Minibinder design against a DUF4065 domain-containing protein

The starting design is a 71-residue helical minibinder that sits against several surface loops of its target, a DUF4065 domain-containing protein from Bacillota. All structures here are predicted, and every effect on binding is a model's judgement of the interface rather than a measurement.

Target sequence: MTYLEKNSIIIKQICENESELGKKKLQKFMYLIERKGVNLGLNYSIHYFGPYSSKLDNTMHILESDDKIVINTSRITHTIHLGEEPIEGNLEDNEQEAVNFVLSKFKDKSAYDLEAITTLDYVATEMLNGEGSDEQIIDKVKQIKGTKFTKEHLESNLKLLKQLEYV

Starting design: MKLTRRDKRLLRELYQQMLEAQEQKRFQEFPEILEEAKRTGSETVYELVKMIVEESVDPDEIMYYAEKNVN

Backbone model:
């Protein structure tokens, strides 16, 4: 199964789970799924808005051109919906389990919360190589994000990431 | 929200600054760009840049909105 095929199946499941899916929230869900052990070939890097994959954006353009998704541009923030062409295929059992885990655990999180969560995880794993203290992780996130997230919000989400065994 | 031609010019300039800041990973520049937006005297420009900097609205979506909404 190609990366395009696997990513497409997961995007479909996220669209089915989210009634108002934005592009930023999709980036965060796909990040968390890849971090849970599903090889998606997305190659995340750090942006001001959190971890970001240009490969995911390219996938979205392909799906839109194939009528498999529709991007609604009537509001300032765009929303993503399933299109008229079906997305078909099945994930391996372990991959489907990871997707189900992420969708169940993070379904009710806002894009704001997911930005904090994914930035904390990225700093902890990619920037500090799993060797940072909580204080070092939080300080690094604050260096990137300025005053966007309070210390208390970051501490709460880092605790969540530990409970869910990301960090 | 309606934008003047001046608003659109200012947004394009600030957008380019955000692209450069992102490319160079100079993340402290994003709050500085918001302060510059405030100094323009345009409430519309300020609110749109504030959505980017404080609410993480995608700059490309803001630019798309701005190009579609002409005074």
């Amino acid at each position: 199964m190609t990366y395009l095929e696997k990513n497409s199946i997961i995007i479909k499941q996220i669209c089915e789970n989210e009634s108002e899916l934005g592009k930023k929230k999709l980036q965060k869900f796909m990040y968390l799924i890849e971090r849970k052990g599903v090889n998606l070939g997305l190659n995340y890097s750090i942006h001001y808005f959190g971890p970001y994959s240009s490969k995911l954006d390219n996938t979205m353009h392909i799906l839109e051109s194939d009528d498999k998704i529709v991007i609604n541009t009537s509001r300032i923030t765009h929303t993503i919906h399933l299109g008229e062409e079906p997305i078909e295929g099945n994930l391996e059992d372990n991959e489907q389990e990871a997707v189900n885990f992420v969708l169940s655990k993070f379904k009710d999180k806002s894009a704001y919360d997911l930005e904090a969560i994914t930035t904390l995880d990225y700093v902890a794993t990619e920037m500090l190589n799993g060797e940072g203290s909580d204080e070092q992780i939080i300080d690094k996130v604050k260096q990137i994000k300025g005053t966007k997230f309070t210390k208390e919000h970051l501490e709460s989400n880092l605790k969540l990431l530990k409970q869910l065994e990301y960090v | 929200m309606k934008l003047t031609r001046r608003d659109k010019r200012l947004l394009r300039e600030l957008y380019q600054q955000m692209l450069e800041a992102q490319e160079q990973k100079r993340f402290q520049e994003f709050p500085e760009i918001l302060e510059e937006a405030k100094r323009t005297g345009s409430e519309t420009v300020y609110e749109l840049v504030k959505m980017i900097v404080e609410e993480s609205v995608d700059p490309d979506e803001i630019m798309y909105y701005a190009e579609k909404n002409v005074n």

Binder residues Q22, K25, F27, F30, I52 and V53 gather around the target loop running from I46 to F49, and P59 also touches F49. The binder's third and fourth helices meet another target loop, which carries T73, I76, T77 and H78. Between those helices, binder S56 reaches target K24, E115 and K148. Each trial mutates the running best, initially the starting design, and is compared with it.

Trial 1. E55M replaces a glutamate in the loop after the binder's third helix, where it only grazes target K148. The modelled interaction is essentially unchanged, and the mutation is not kept. Methionine brushes K148 just as lightly, which suggests that the negative charge here contributes little.

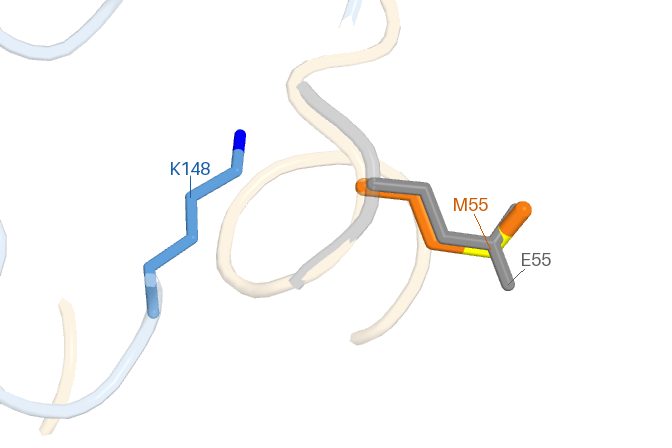
E55M beside target K148, with the old side chain in gray, the new one in orange and target residues in blue. In every panel, a dashed line is a polar contact in that particular model; some don't hold up in repeat predictions, and the text doesn't count them.

Trial 2. Q22E and Y65H are made together. Q22, in the first helix, rests against target H47 and hydrogen-bonds to the backbone of Y48, while Y65, in the fourth, lies on target I76. The modelled interaction gets weaker, so both are dropped. E22 adds a hydrogen bond to H47, and H65 bonds to target H78 and the backbones of T73 and R75. These added contacts do not explain the loss, and neither mutation can be singled out.

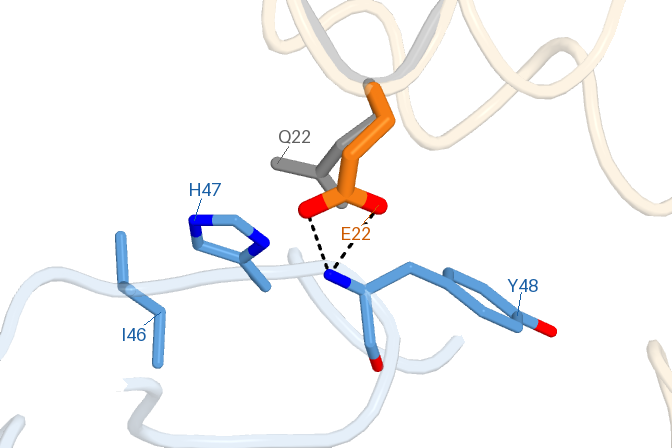
Q22E with target I46, H47 and Y48.

Trial 3. F30Q and P59E put polar side chains in the second and fourth helices, where F30 lies against target Y48 and P59 against target F49. The modelled interaction becomes much weaker, and the pair is discarded. The model cannot place the binder reliably, so new contacts are unknown. Losing nonpolar cover for the target's aromatic rings is a plausible cause.

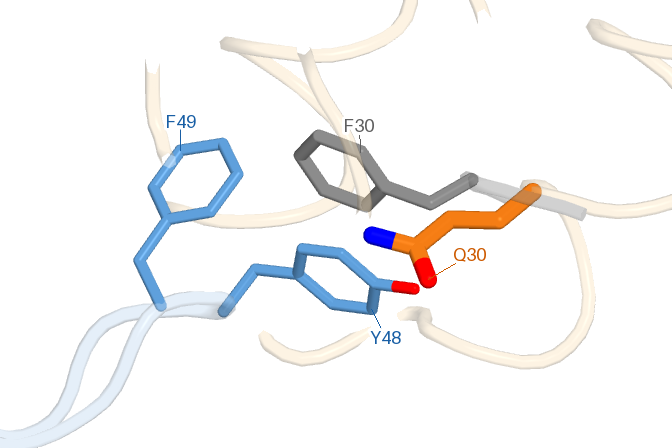
F30Q near target Y48 and F49, with the variant laid onto the earlier design's pose.

Trial 4. Y15K changes a first-helix residue with no consistent target contact, and M51A shortens a third-helix residue that touches target I76. A much weaker modelled interaction follows, and neither is kept. The binder's position becomes uncertain. The cause could be lost contact with I76, a disturbance of the binder's own fold, or both.

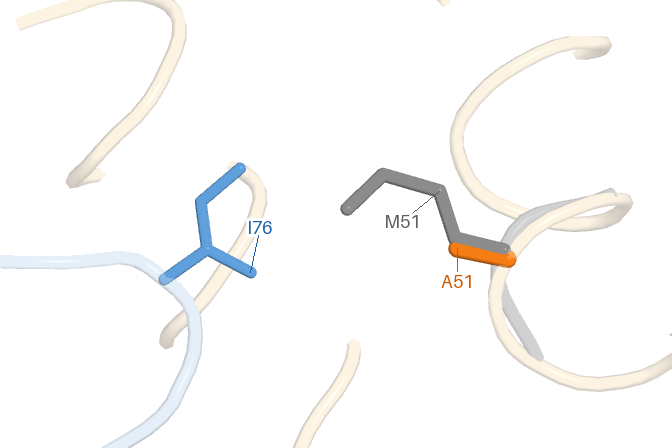
M51A near target I76, with the variant superimposed on the earlier design's pose.

Trial 5. E55L puts a branched hydrocarbon in place of the loop glutamate that skims target K148. The modelled interaction stays about level, and E55 remains. Like methionine, leucine makes only marginal contact, so this position seems to offer a nonpolar side chain little to hold.

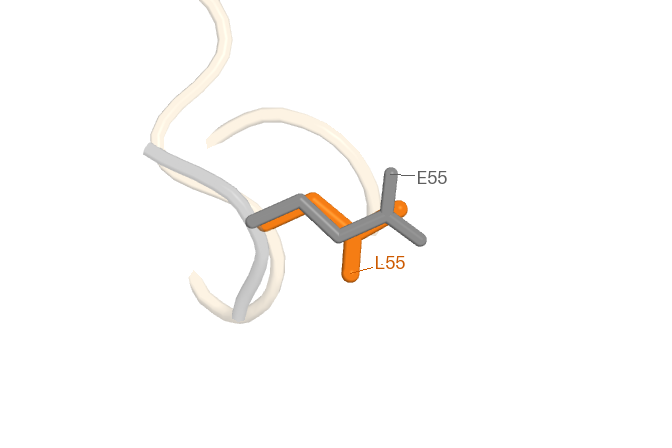
E55L, with no target residue close enough to be drawn.

Trial 6. F30L swaps the ring lying against target Y48 for an aliphatic side chain, and Y65F removes the hydroxyl from the ring on target I76. Together they weaken the modelled interaction and are set aside. Both new residues keep the same partners, so the contacts give no clear explanation. Leucine may cover Y48 less well, but the lost hydroxyl could also matter.

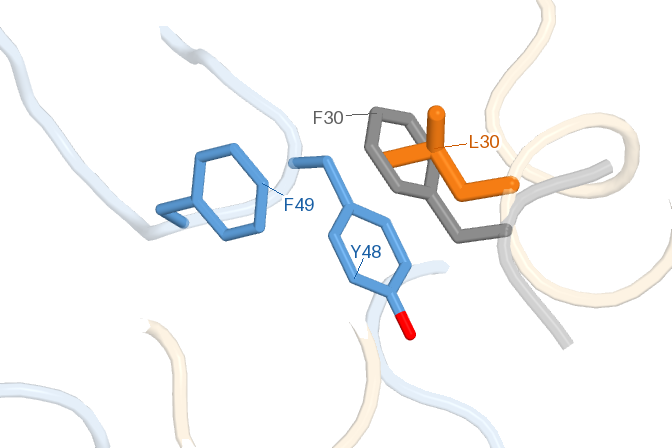
F30L with target Y48 and F49.

Trial 7. P59Y replaces the proline that touches target F49 from the start of the fourth helix. There is no appreciable change in the modelled interaction, and proline stays. Tyrosine also lies against F49, so the site apparently accepts a larger side chain without needing a ring.

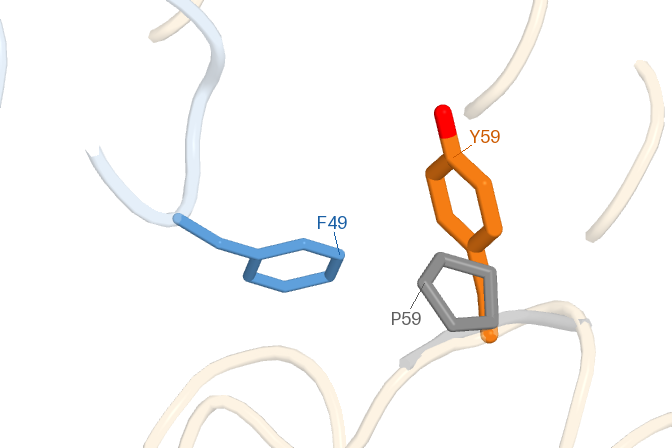
P59Y beside target F49.

Trial 8. K25D reverses the charge of a residue in the loop after the first helix, where lysine hydrogen-bonds to the backbone of target I46. The modelled interaction weakens, and K25 is retained. Aspartate makes no lasting contact with the target, probably because it is too short and cannot donate a hydrogen bond to a backbone carbonyl.

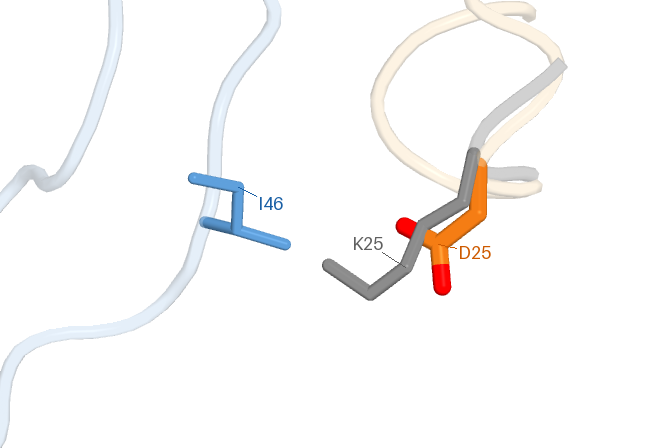
K25D beside target I46.

Trial 9. F30A, made alone, cuts the ring that meets target Y48 down to a methyl group. The modelled interaction is far weaker, and the mutation is dropped. No dependable binding position emerges. This isolates F30 as important and fits the losses in the trials containing glutamine or leucine here. The ring probably supports the contact with Y48, and may brace the binder's helices too.

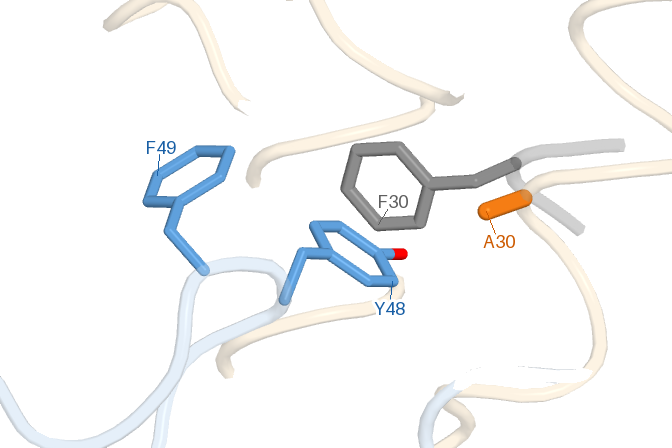
F30A with target Y48 and F49.

Trial 10. Q22T shortens the residue that touches target H47 and bonds to the Y48 backbone, while Q28A trims a second-helix residue in faint contact with target Q143. The result is a weaker modelled interaction, and neither goes forward. T22 still touches H47 but loses the backbone bond, A28 has no regular partner, and binder I52 comes off target F49. The missing bond is a reasonable suspect, though the mutations are not separated.

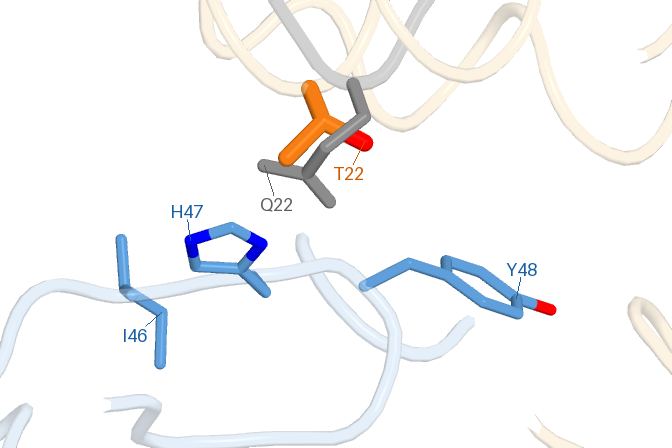
Q22T with target I46, H47 and Y48.

Trial 11. E61N puts a shorter, neutral residue in the fourth helix, where glutamate lies against target T77 and H78 and hydrogen-bonds to the H78 backbone. The modelled interaction weakens sharply, so E61 stays. Asparagine bonds to the H78 side chain instead of its backbone, and both it and binder V57 lose touch with T77. The charge and the backbone bond may be what secure this part of the interface.

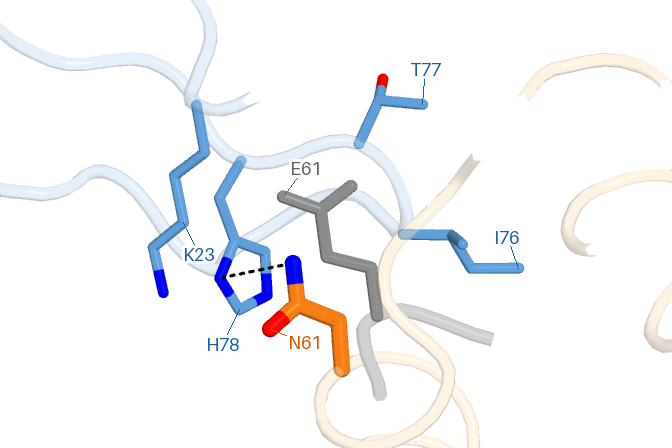
E61N with target K23, I76, T77 and H78.

Trial 12. S56E enlarges a loop serine that touches target K24 and F49, hydrogen-bonds to E115 and K148, and bonds through its backbone to K24. The modelled interaction comes out weaker, and serine is kept. Glutamate forms a salt bridge with K148, but loses K24 and sits close to the negative charge of E115. Repulsion and the lost hydrogen bonds probably outweigh the bridge.

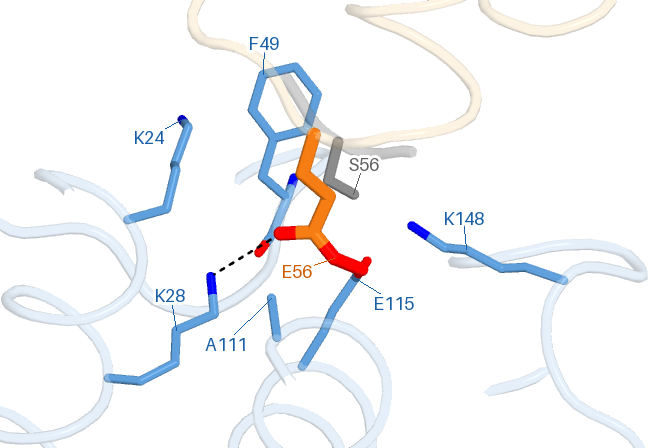
S56E among target K24, F49, E115 and K148.

Trial 13. S56A removes just the hydroxyl from the same serine, which bonds to target E115 and K148. This gives a weaker modelled interaction and is not adopted. Alanine keeps only the contact with F49. Small size alone seems insufficient: a hydroxyl can both donate and accept hydrogen bonds, which suits a site between an acid and a lysine.

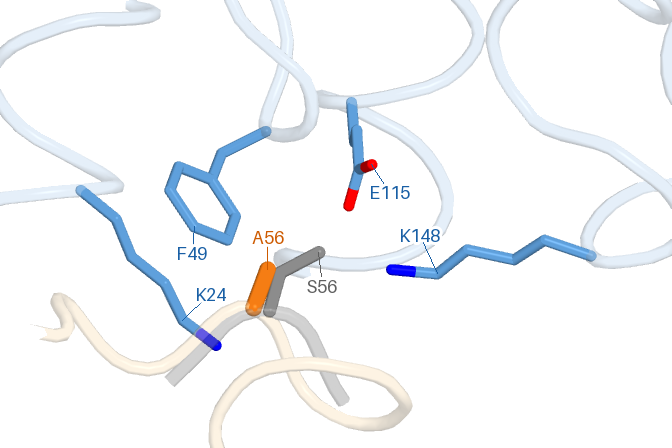
S56A among target K24, F49, E115 and K148.

Trial 14. Q22D places a short acid where glutamine touches target H47 and bonds to the Y48 backbone. The modelled interaction gets stronger, and this design becomes the running best. Aspartate keeps both contacts and adds a hydrogen bond to H47. Glutamate made these bonds too in trial 2, so either the shorter side chain fits better or Y65H masked a benefit there.

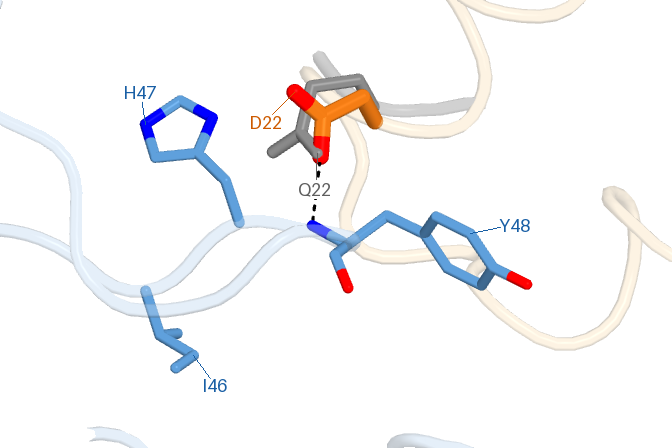
Q22D with target I46, H47 and Y48.

Trial 15. E61L, on the design carrying D22, puts a nonpolar residue in place of the glutamate that touches target T77 and H78 and bonds to the H78 backbone. The modelled interaction is much weaker, and leucine is not kept. It touches both residues but cannot make the bond, while binder V57 loses T77 and binder Y64 loses T73. As with asparagine, removing the acid appears to loosen the hold on this loop.

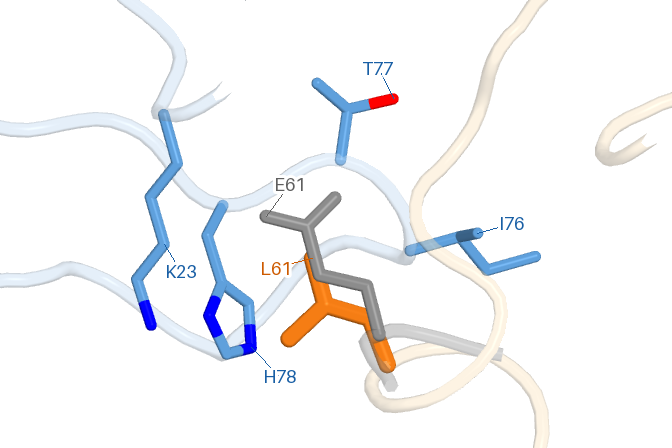
E61L with target K23, I76, T77 and H78.

Trial 16. P59M replaces the proline on target F49, and E61D shortens the glutamate at target T77 and H78. The modelled interaction strengthens, and both join D22 in the running best. M59 stays on F49, while D61 bonds to the backbone and side chain of H78 and forms a salt bridge with target K23. Binder F30 now reaches F49 and S56 meets target A111 and Y112, although T77 loses its contacts with binder positions 57 and 61. The salt bridge is a plausible contributor, but neither mutation is tested alone.

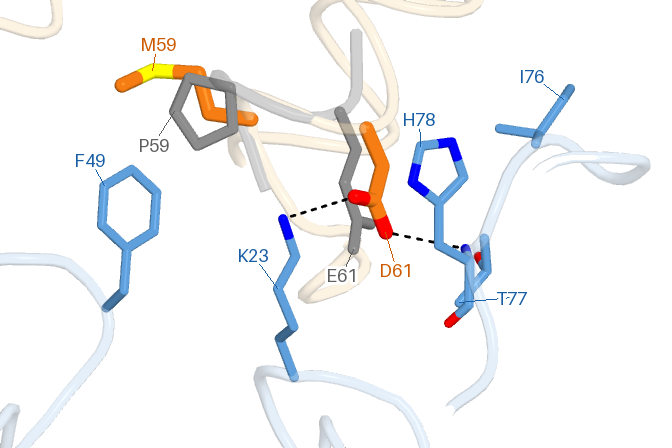
E61D and P59M with target K23, F49, I76, T77 and H78.

Trial 17. S56Y puts a large ring where serine now nestles against target A111 and Y112 and bonds to E115 and K148. The modelled interaction gets weaker, leaving the running best as it is. Tyrosine bonds to K148, and binder I62 gains contact with target I76, but A111, Y112 and the bond to E115 are lost. Its hydroxyl probably lies too far out to do serine's job.

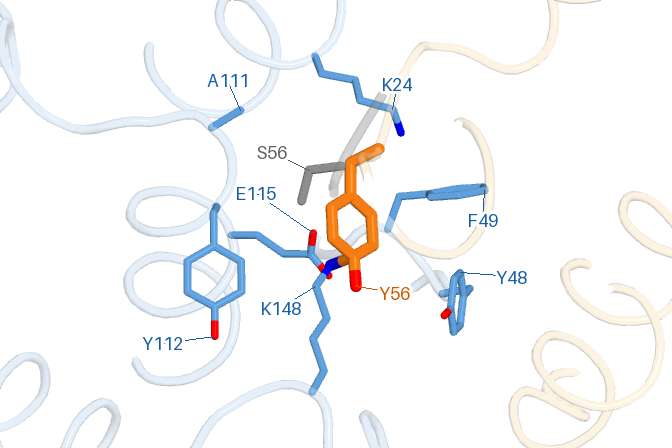
S56Y among target A111, Y112, E115 and K148.

Trial 18. E54Y replaces a glutamate at the end of the third helix that lightly brushes target Y112 and K148. The modelled interaction holds roughly steady, and the mutation is not carried forward. Tyrosine lies against K148 and hydrogen-bonds to target T147, but these contacts apparently add little.

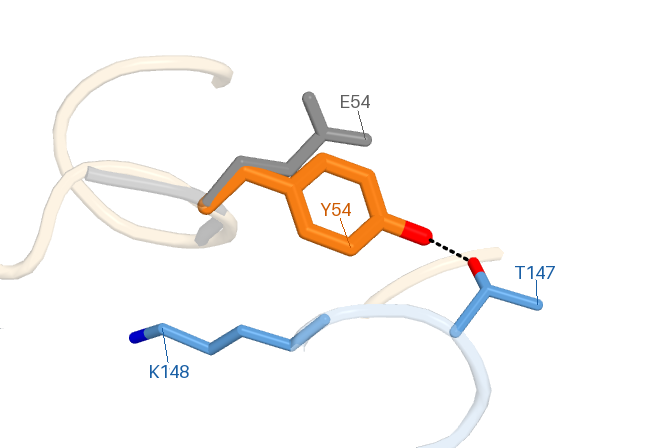
E54Y with target T147 and K148.

The best design overall is the one from trial 16, carrying Q22D, P59M and E61D. Its modelled interaction is far stronger than that of the starting design, and its interface is predicted with confidence.

Final design: MKLTRRDKRLLRELYQQMLEADEQKRFQEFPEILEEAKRTGSETVYELVKMIVEESVDMDDIMYYAEKNVN

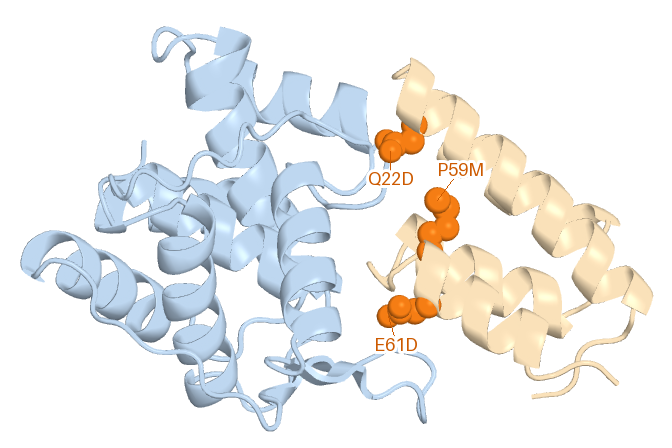
The whole final complex, with the target in pale blue, the binder in pale orange and side chains that differ from the start as orange spheres.

At the target's I46 to F49 loop, the predictions favor nonpolar cover for the rings together with hydrogen bonds to the backbone. Binder F30 is the best-supported nonpolar anchor, joined by the untested F27, I52 and V53. Position 59 can present proline, tyrosine or methionine to F49. Aspartate at 22 bonds to H47 and the Y48 backbone, and lysine at 25 reaches the I46 backbone.

Elsewhere, the predictions favor serine at binder position 56, linking target E115 and K148, and an acid at 61, where aspartate engages target H78 and K23. Binder Y64 and Y65 cover the loop from T73 to H78, and the untested D58 also pairs with K23. The changes tried at binder positions 54 and 55 make little predicted difference. Those to avoid are shrinking F30, putting an acid at 25, neutralizing 61, and replacing the small hydroxyl side chain at 56 with a nonpolar, acidic or bulky one.